Researcher: The target is holo-[acyl-carrier-protein] synthase from unclassified Enterobacteriaceae.

Target sequence: MKIIGIGIDIVEIKRIKKIFYKFKNRFAHKILSINEWNYYIKNNNKHNIYYLAKRFAIKESAVKALHTGFTNGIFFNQFELYSNKNGKPKLKFFNQALNIVNKMQYKNIHISLSDEKKYVCAIVIIEG

Starting binder: MSRIERLKKKRKKIVEEAMEKISKVLERGGPNVRKEISKIFREFIKRLERAEKDNGFPIKFKVF

Co-folded model of the target and the binder:
């Protein structure tokens, strides 16, 4: 089992705040999967900026690890962050993003996240 | 413990140490945050490449 992709992304919370203040739920709807969106709209809490920033950073890191970026029909809402039964963060894929990862026949995806008051940083590692 | 399991543990340790350094830089903030994170990430990549090579997987990671 070897590493086949690595991605990193740093997101400034101020940047996410600016985008969210301008576009509100249109921004959130664009970056969230359907399940993440349903959770987001059901839960009106003051941590929405961090919820969005984390997912933005993780999904940016994921497309870097895939070597694709958000190109050729790959969009943010095709990635979903969830926790397995042990509380470990995992990624689920849909549509074109699912097609790409299936071709890679990956075995594991590891997600590491640091979130602070001003910044979020994510690293995604794909093993195959 | 197998060779693969030892490599996975070493990878996990390398990632954890990099994330600890990253967290401290992000908490401090300041004008050099991106430069400092870039330096940590480059060293992290070098450490991962060395761990792969030492375990029979000589590879250069392509970072986007």
């Amino acid at each position: 089992m070897k590493i086949i992709g690595i991605g990193i992304d740093i997101v400034e919370i101020k940047r996410i705040k600016k985008i969210f203040y301008k576009f509100k739920n249109r921004f959130a709807h664009k970056i969230l999967s359907i399940n993440e969106w349903n959770y987001y709209i059901k839960n009106n809490n003051k941590h929405n900026i961090y919820y969005l920033a984390k997912r933005f950073a993780i999904k940016e890191s994921a497309v870097k690890a895939l070597h694709t970026g958000f190109t050729n029909g790959i969009f943010f809402n095709q990635f979903e962050l969830y926790s397995n039964k042990n509380g470990k963060p995992k990624l689920k894929f849909f549509n074109q993003a699912l097609n790409i990862v299936n071709k890679m026949q990956y075995k594991n995806i590891h997600i590491s996240l640091s979130d602070e008051k001003k910044y979020v940083c994510a690293i995604v590692i794909i093993e195959g | 413990m197998s060779r693969i399991e030892r490599l996975k543990k070493k990878r996990k340790k390398i990632v954890e140490e990099a994330m600890e350094k990253i967290s401290k830089v992000l908490e401090r903030g300041g004008p050099n945050v991106r430069k400092e994170i870039s330096k940590i990430f480059r060293e992290f990549i070098k450490r991962l490449e060395r761990a792969e090579k030492d375990n029979g997987f000589p590879i250069k990671f392509k970072v986007f």

Modeller: All structures and binding outcomes here are computed, and none is measured.

Researcher: The first trial changes the binder's arginine 34 to alanine. How does that affect affinity?

Modeller: Predicted affinity drops sharply, and the binder finds no reliable placement. Arg34, in helix 2, only grazes the target's Ile10, so its contacts hardly explain such a loss. We keep the starting binder as the working design.

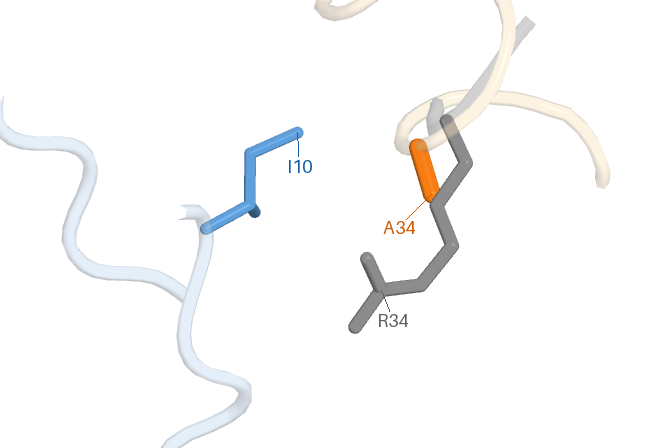
Arginine 34 to alanine beside the target's Ile10, with the old side chain gray, the new one orange and target residues blue. These views use one predicted model apiece and draw its polar contacts as dashes; some don't hold up in repeat predictions, and the text doesn't count them.

Researcher: Is phenylalanine 41 to tyrosine likely to make the binder stickier?

Modeller: Yes, it is predicted to be stickier. This helix 2 ring still rests on the target's Ile6 and Ile8 and now reaches Ile123, perhaps covering the hydrophobic strands more fully. The binder's Glu52 and Phe57 also gain contacts with the target's Ile3 and Lys2. Tyr41 joins the working design.

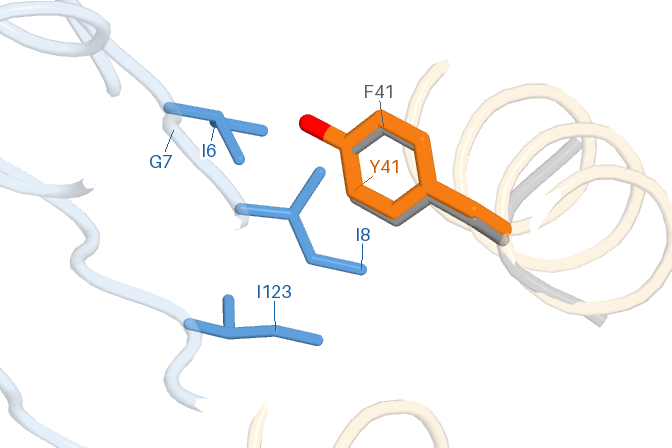
Phenylalanine 41 to tyrosine among the target's Ile6, Ile8 and Ile123.

Researcher: Does glutamate 27 to lysine give a better binder than the working design?

Modeller: Yes, the model favors it. Glu27, in helix 1, puts a negative charge near the target's Glu116. Lysine lies against that residue instead, and probably helps by removing the repulsion. We carry Lys27 forward.

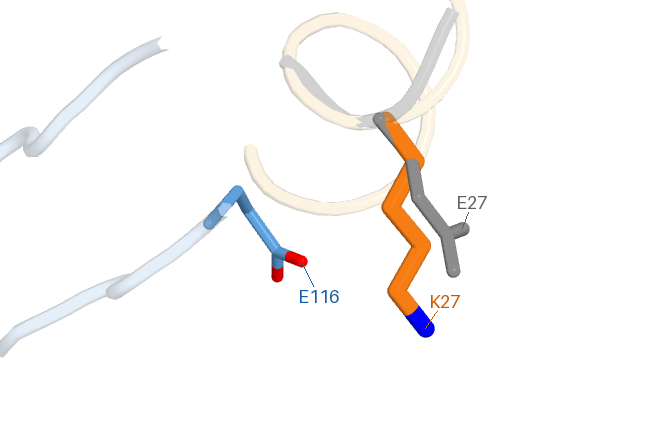
Glutamate 27 to lysine beside the target's Glu116.

Researcher: Is leucine 26 to isoleucine better, worse or a tie?

Modeller: Far worse in the prediction, with no dependable bound arrangement. Leu26, in helix 1, nestles against the target's Glu116, Tyr119 and Cys121. Isoleucine is equally greasy but branches nearer the backbone, which may fit this spot poorly. Leucine stays.

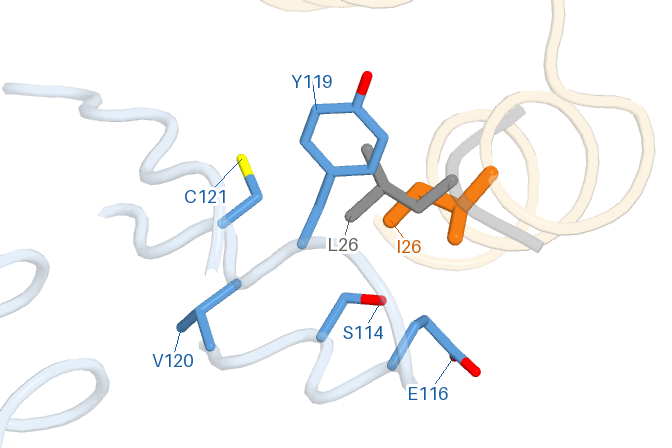
Leucine 26 to isoleucine near the target's Glu116, Tyr119 and Cys121.

Researcher: How would you characterise glutamate 52 to asparagine?

Modeller: Unfavorable: modelled binding suffers. Glu52, in helix 2, touches the target's Ile3, while the shorter, neutral asparagine makes no lasting contact. The binder also loses Arg11's hydrogen bond to the target's Met1 backbone and Phe57's contact with its Lys2. Glutamate's charge may help organise this edge, and we keep it.

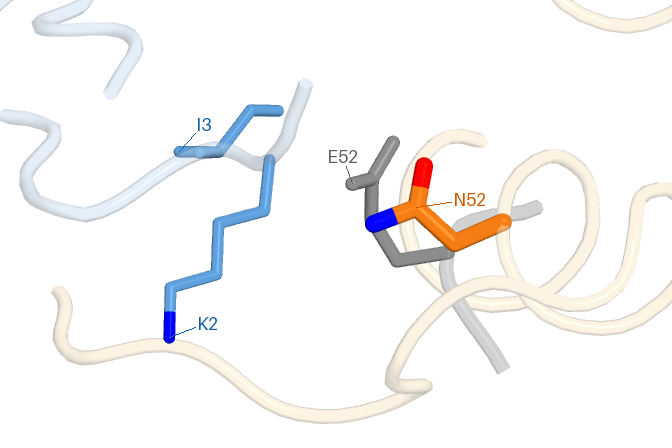
Glutamate 52 to asparagine near the target's Lys2 and Ile3.

Researcher: What does alanine 51 to leucine do to affinity?

Modeller: Computed affinity decreases. Neither residue at this helix 2 position holds a contact with the target. The binder's Phe44 gains the target's Ile6 and its Lys62 leaves the target's His67, but those shifts offer no clear explanation. Alanine stays.

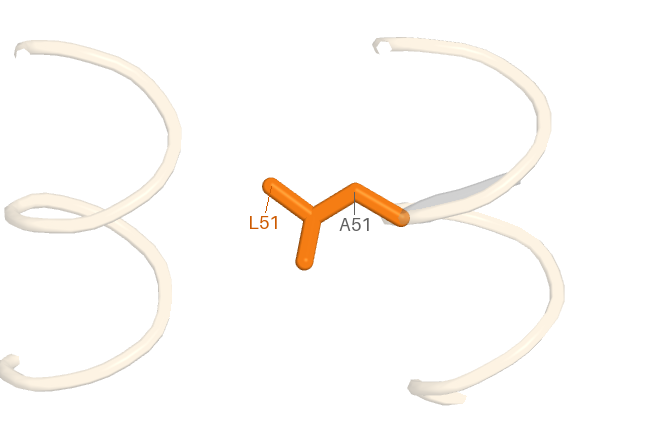
Alanine 51 to leucine, with no target residue close enough to draw.

Researcher: The next trial pairs isoleucine 37 to valine with arginine 50 to lysine. Stickier?

Modeller: Yes, likely stickier, by prediction. Both lie in helix 2. The smaller valine preserves the hydrophobic contact with the target's Ile10, and position 50 stays positive without steadily touching the target. The contacts don't explain the gain, and neither change can take sole credit. Both enter the working design.

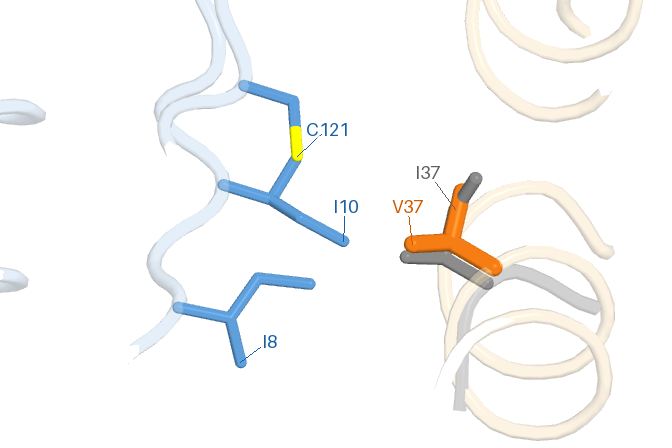
Isoleucine 37 to valine near the target's Ile8, Ile10 and Cys121.

Researcher: Does leucine 26 to methionine make a better binder?

Modeller: No, they are predicted to be on par. Flexible methionine retains leucine's partners and adds the target's Ile10, Ser114 and Val120, while the binder's Ser23 gains a hydrogen bond to the target's Glu116. It seems to fit where isoleucine does not, but the wider contact brings no advantage. We retain leucine.

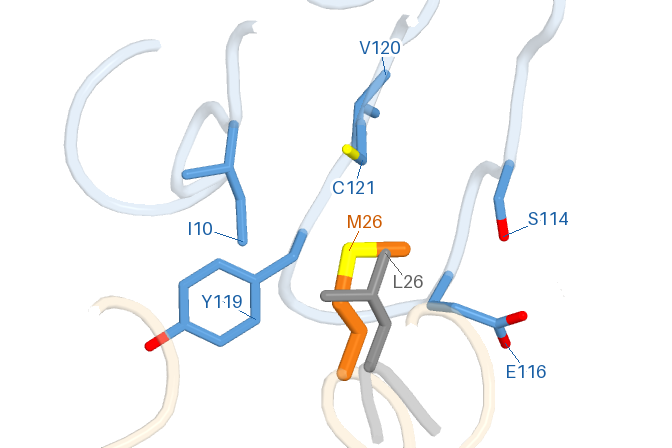
Leucine 26 to methionine among the target's Ile10, Ser114, Glu116, Tyr119, Val120 and Cys121.

Researcher: How do you rate leucine 26 to serine together with arginine 34 to tyrosine?

Modeller: Much worse, as modelled, and the binder's position becomes uncertain. Serine is small and polar, a poor substitute for leucine against the target's Tyr119 and Cys121. Tyrosine replaces an arginine that, in the working design, hydrogen-bonds to the target's Ile10 backbone. Either could be responsible, and we take neither.

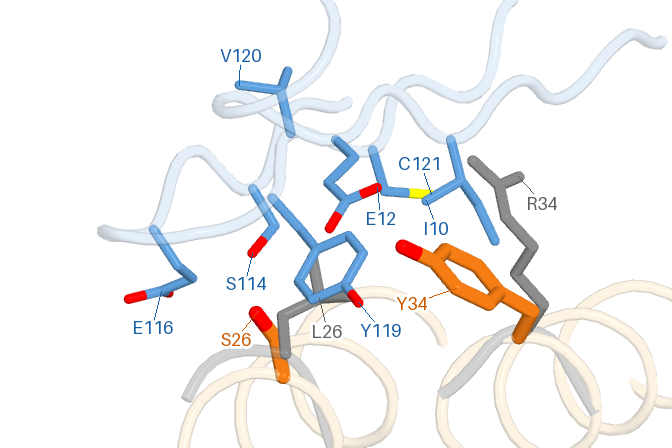
Leucine 26 to serine and arginine 34 to tyrosine near the target's Ile10, Glu12, Tyr119 and Cys121.

Researcher: What is the effect of isoleucine 4 to glutamate with glutamate 52 to methionine?

Modeller: Neutral: predicted binding is about the same. Glu4, in helix 1, lies against the target's Met1, which isoleucine only brushes, and Met52 maintains the contact with its Ile3. The binder's Arg11 trades the target's Met1 and Ile3 for a hydrogen bond to His110, and its Phe57 leaves the target's Lys2. We adopt neither change.

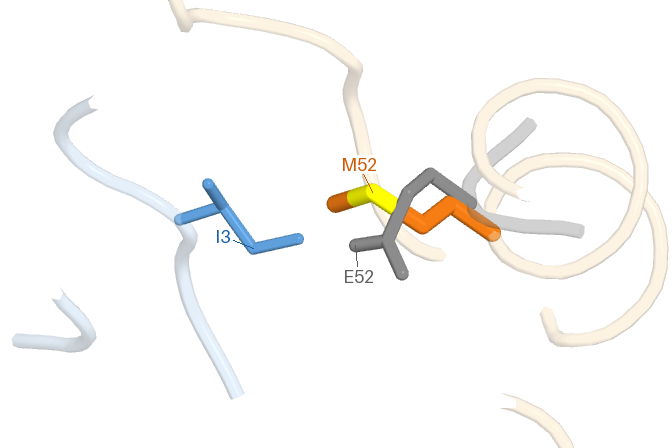
Glutamate 52 to methionine beside the target's Ile3.

Researcher: Does phenylalanine 61 to tryptophan alter affinity?

Modeller: The model shows no discernible effect. This loop residue covers the target's Ile3 and Ile6, and the larger ring adds Ile4, while the binder's Glu52 loses its contact with Ile3. There appears to be room for either aromatic. Phenylalanine stays.

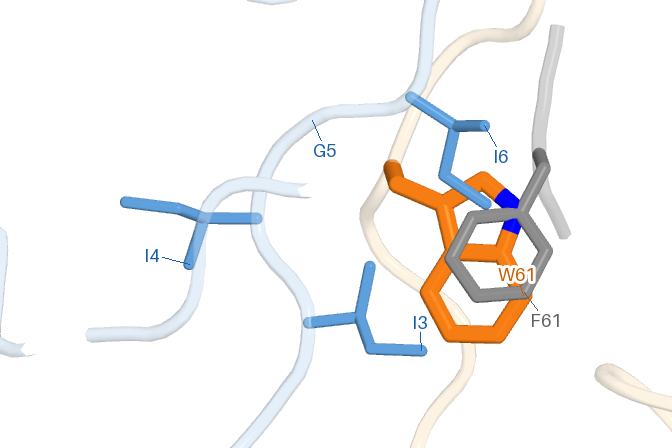
Phenylalanine 61 to tryptophan against the target's Ile3, Ile4 and Ile6.

Researcher: Would phenylalanine 44 to methionine make it stickier?

Modeller: No, binding is expected to be roughly unchanged. Both side chains reach from helix 2 to the target's Ile123, though the binder's Leu48 slips off the target's Ile3. Hydrophobic bulk may be enough here without a ring. We keep phenylalanine.

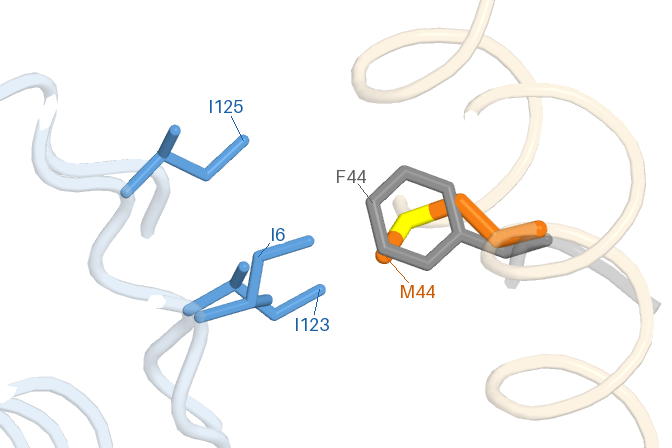
Phenylalanine 44 to methionine near the target's Ile6, Ile123 and Ile125.

Researcher: Is the leucine 48 to lysine version a better binder?

Modeller: No, it is predicted to be far poorer, with no convincing docked structure. Leu48, in helix 2, sits against the target's Ile3. Pushing a charge into that oily contact is probably costly, so leucine remains.

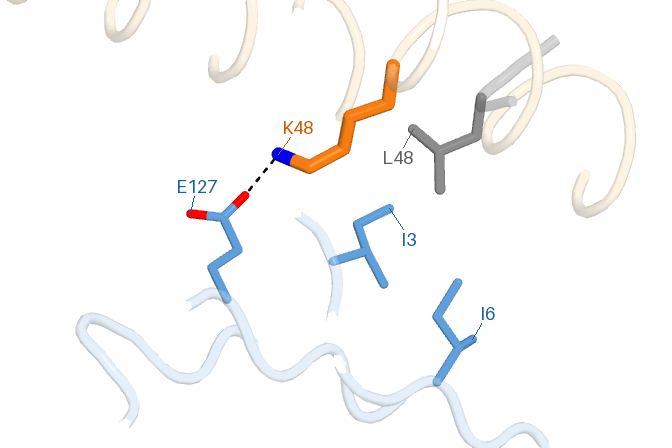
Leucine 48 to lysine near the target's Ile3, Ile6 and Glu127.

Researcher: Better, worse or a tie for leucine 26 to lysine plus arginine 34 to alanine?

Modeller: Far worse by computation, with no trustworthy placement. Lysine brings charge to leucine's spot against the target's Tyr119 and Cys121, and alanine cannot supply arginine's side-chain hydrogen bonding. Ala34 alone is already very damaging in the starting binder, so this says little about Lys26. We drop both.

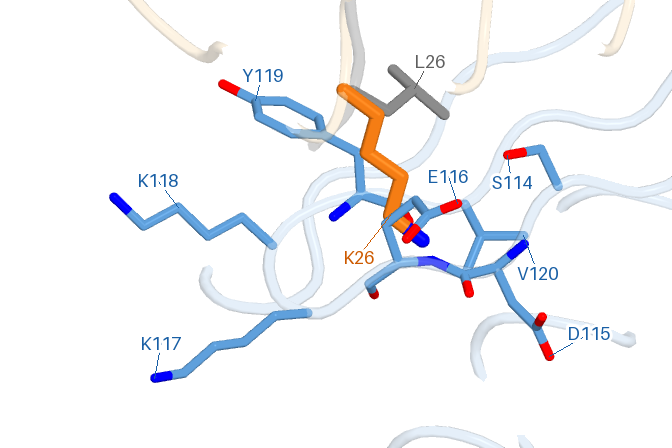
Leucine 26 to lysine beside the target's Ser114, Glu116 and Tyr119.

Researcher: How does lysine 8 to tyrosine affect binding?

Modeller: It is neutral in the prediction. Both residues reach from helix 1 to the target's Met1, and tyrosine adds a hydrogen bond to its backbone. A bond at a chain end, where water likely competes, may be worth little. Lysine stays.

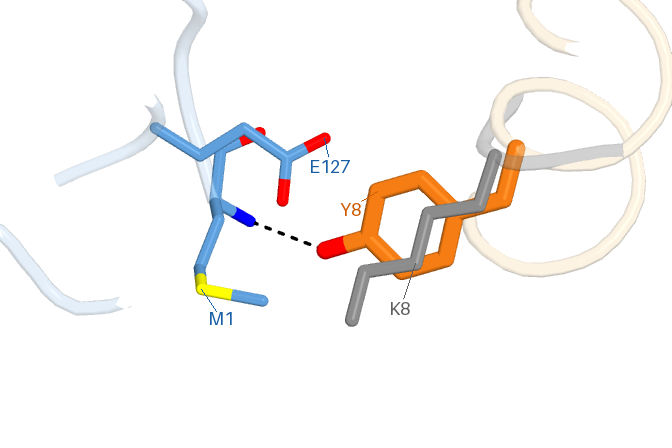
Lysine 8 to tyrosine near the target's Met1 and Glu127.

Researcher: What happens to affinity with glutamate 52 to methionine alone?

Modeller: Predicted affinity falls steeply, although methionine touches the target's Met1 as well as Ile3. The binder's Arg11 and Phe57 shift just as in the paired trial that ties, so those shifts don't explain it. The comparison suggests that the binder's Glu4 compensates there, perhaps by restoring negative charge near this edge. Glu52 stays.

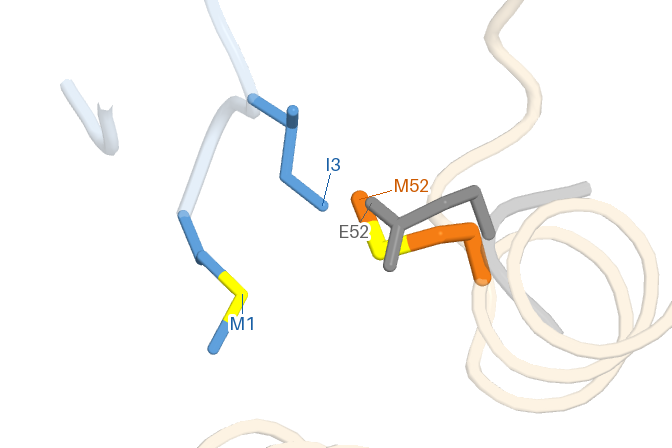
Glutamate 52 to methionine beside the target's Met1 and Ile3.

Researcher: Is serine 23 to valine likely to be stickier?

Modeller: No, it is modelled as far less sticky. Ser23, in helix 1, hydrogen-bonds to the target's Ser114. Valine has no hydroxyl and only skims Ser114 and Glu116. The binder's Leu26 also loses the target's Cys121, and its Tyr41 loses Ile6 and Ile123, suggesting that the branched side chain unsettles the wider fit. We keep serine.

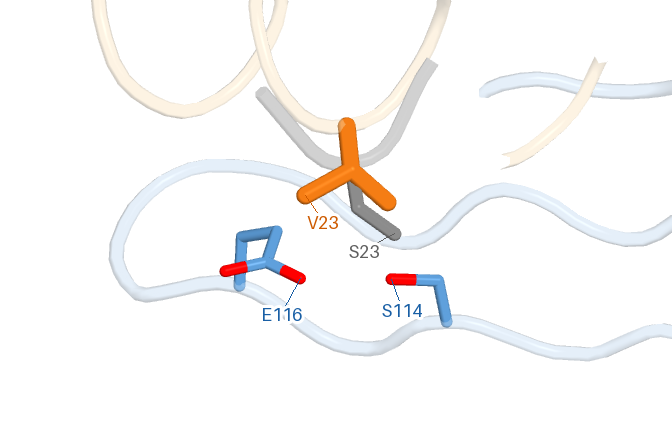
Serine 23 to valine beside the target's Ser114 and Glu116.

Researcher: Which design is best overall?

Modeller: The working design with Lys27, Val37, Tyr41 and Lys50. It is predicted to bind far better than the start, with a confidently modelled interface.

Final binder: MSRIERLKKKRKKIVEEAMEKISKVLKRGGPNVRKEVSKIYREFIKRLEKAEKDNGFPIKFKVF

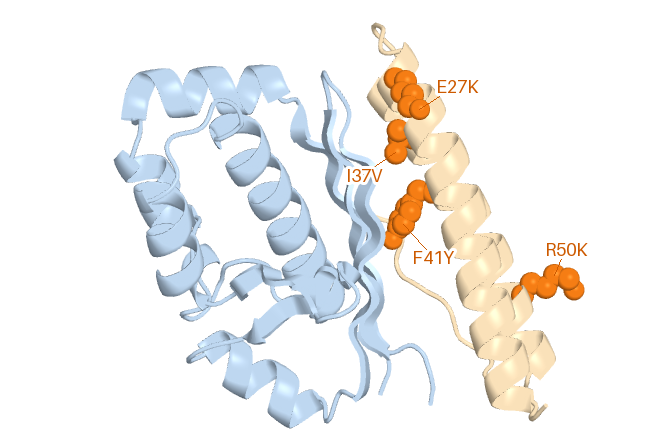
The final complex, with the target pale blue, the binder pale orange and side chains that differ from the start as orange spheres.

Researcher: What does this target want from a binder?

Modeller: The predictions favor hydrophobic cover for its isoleucine-rich surface. The binder's Tyr41 spans the target's Ile6, Ile8 and Ile123, its Val37 meets Ile10, and its Leu48 meets Ile3. Binder position 44 accepts phenylalanine or methionine, 61 accepts phenylalanine or tryptophan, and 26 takes leucine or methionine against the target's Tyr119 and Cys121. The binder's Met19, Ile22, Val33 and Ile45 add packing but are untested, as is its Arg11, which forms a salt bridge with the target's Glu127.

Among polar residues, the predictions favor the binder's Ser23 bonding to the target's Ser114, Arg34 bonding to the Ile10 backbone, Lys27 beside Glu116, and Glu52 beside Ile3. They argue against negative charge at binder position 27, lysine at 48, leucine at 51, branching near the backbone at 23 or 26, and giving up Arg34 or, without compensation, Glu52. Extra contacts alone do not assure stronger predicted binding.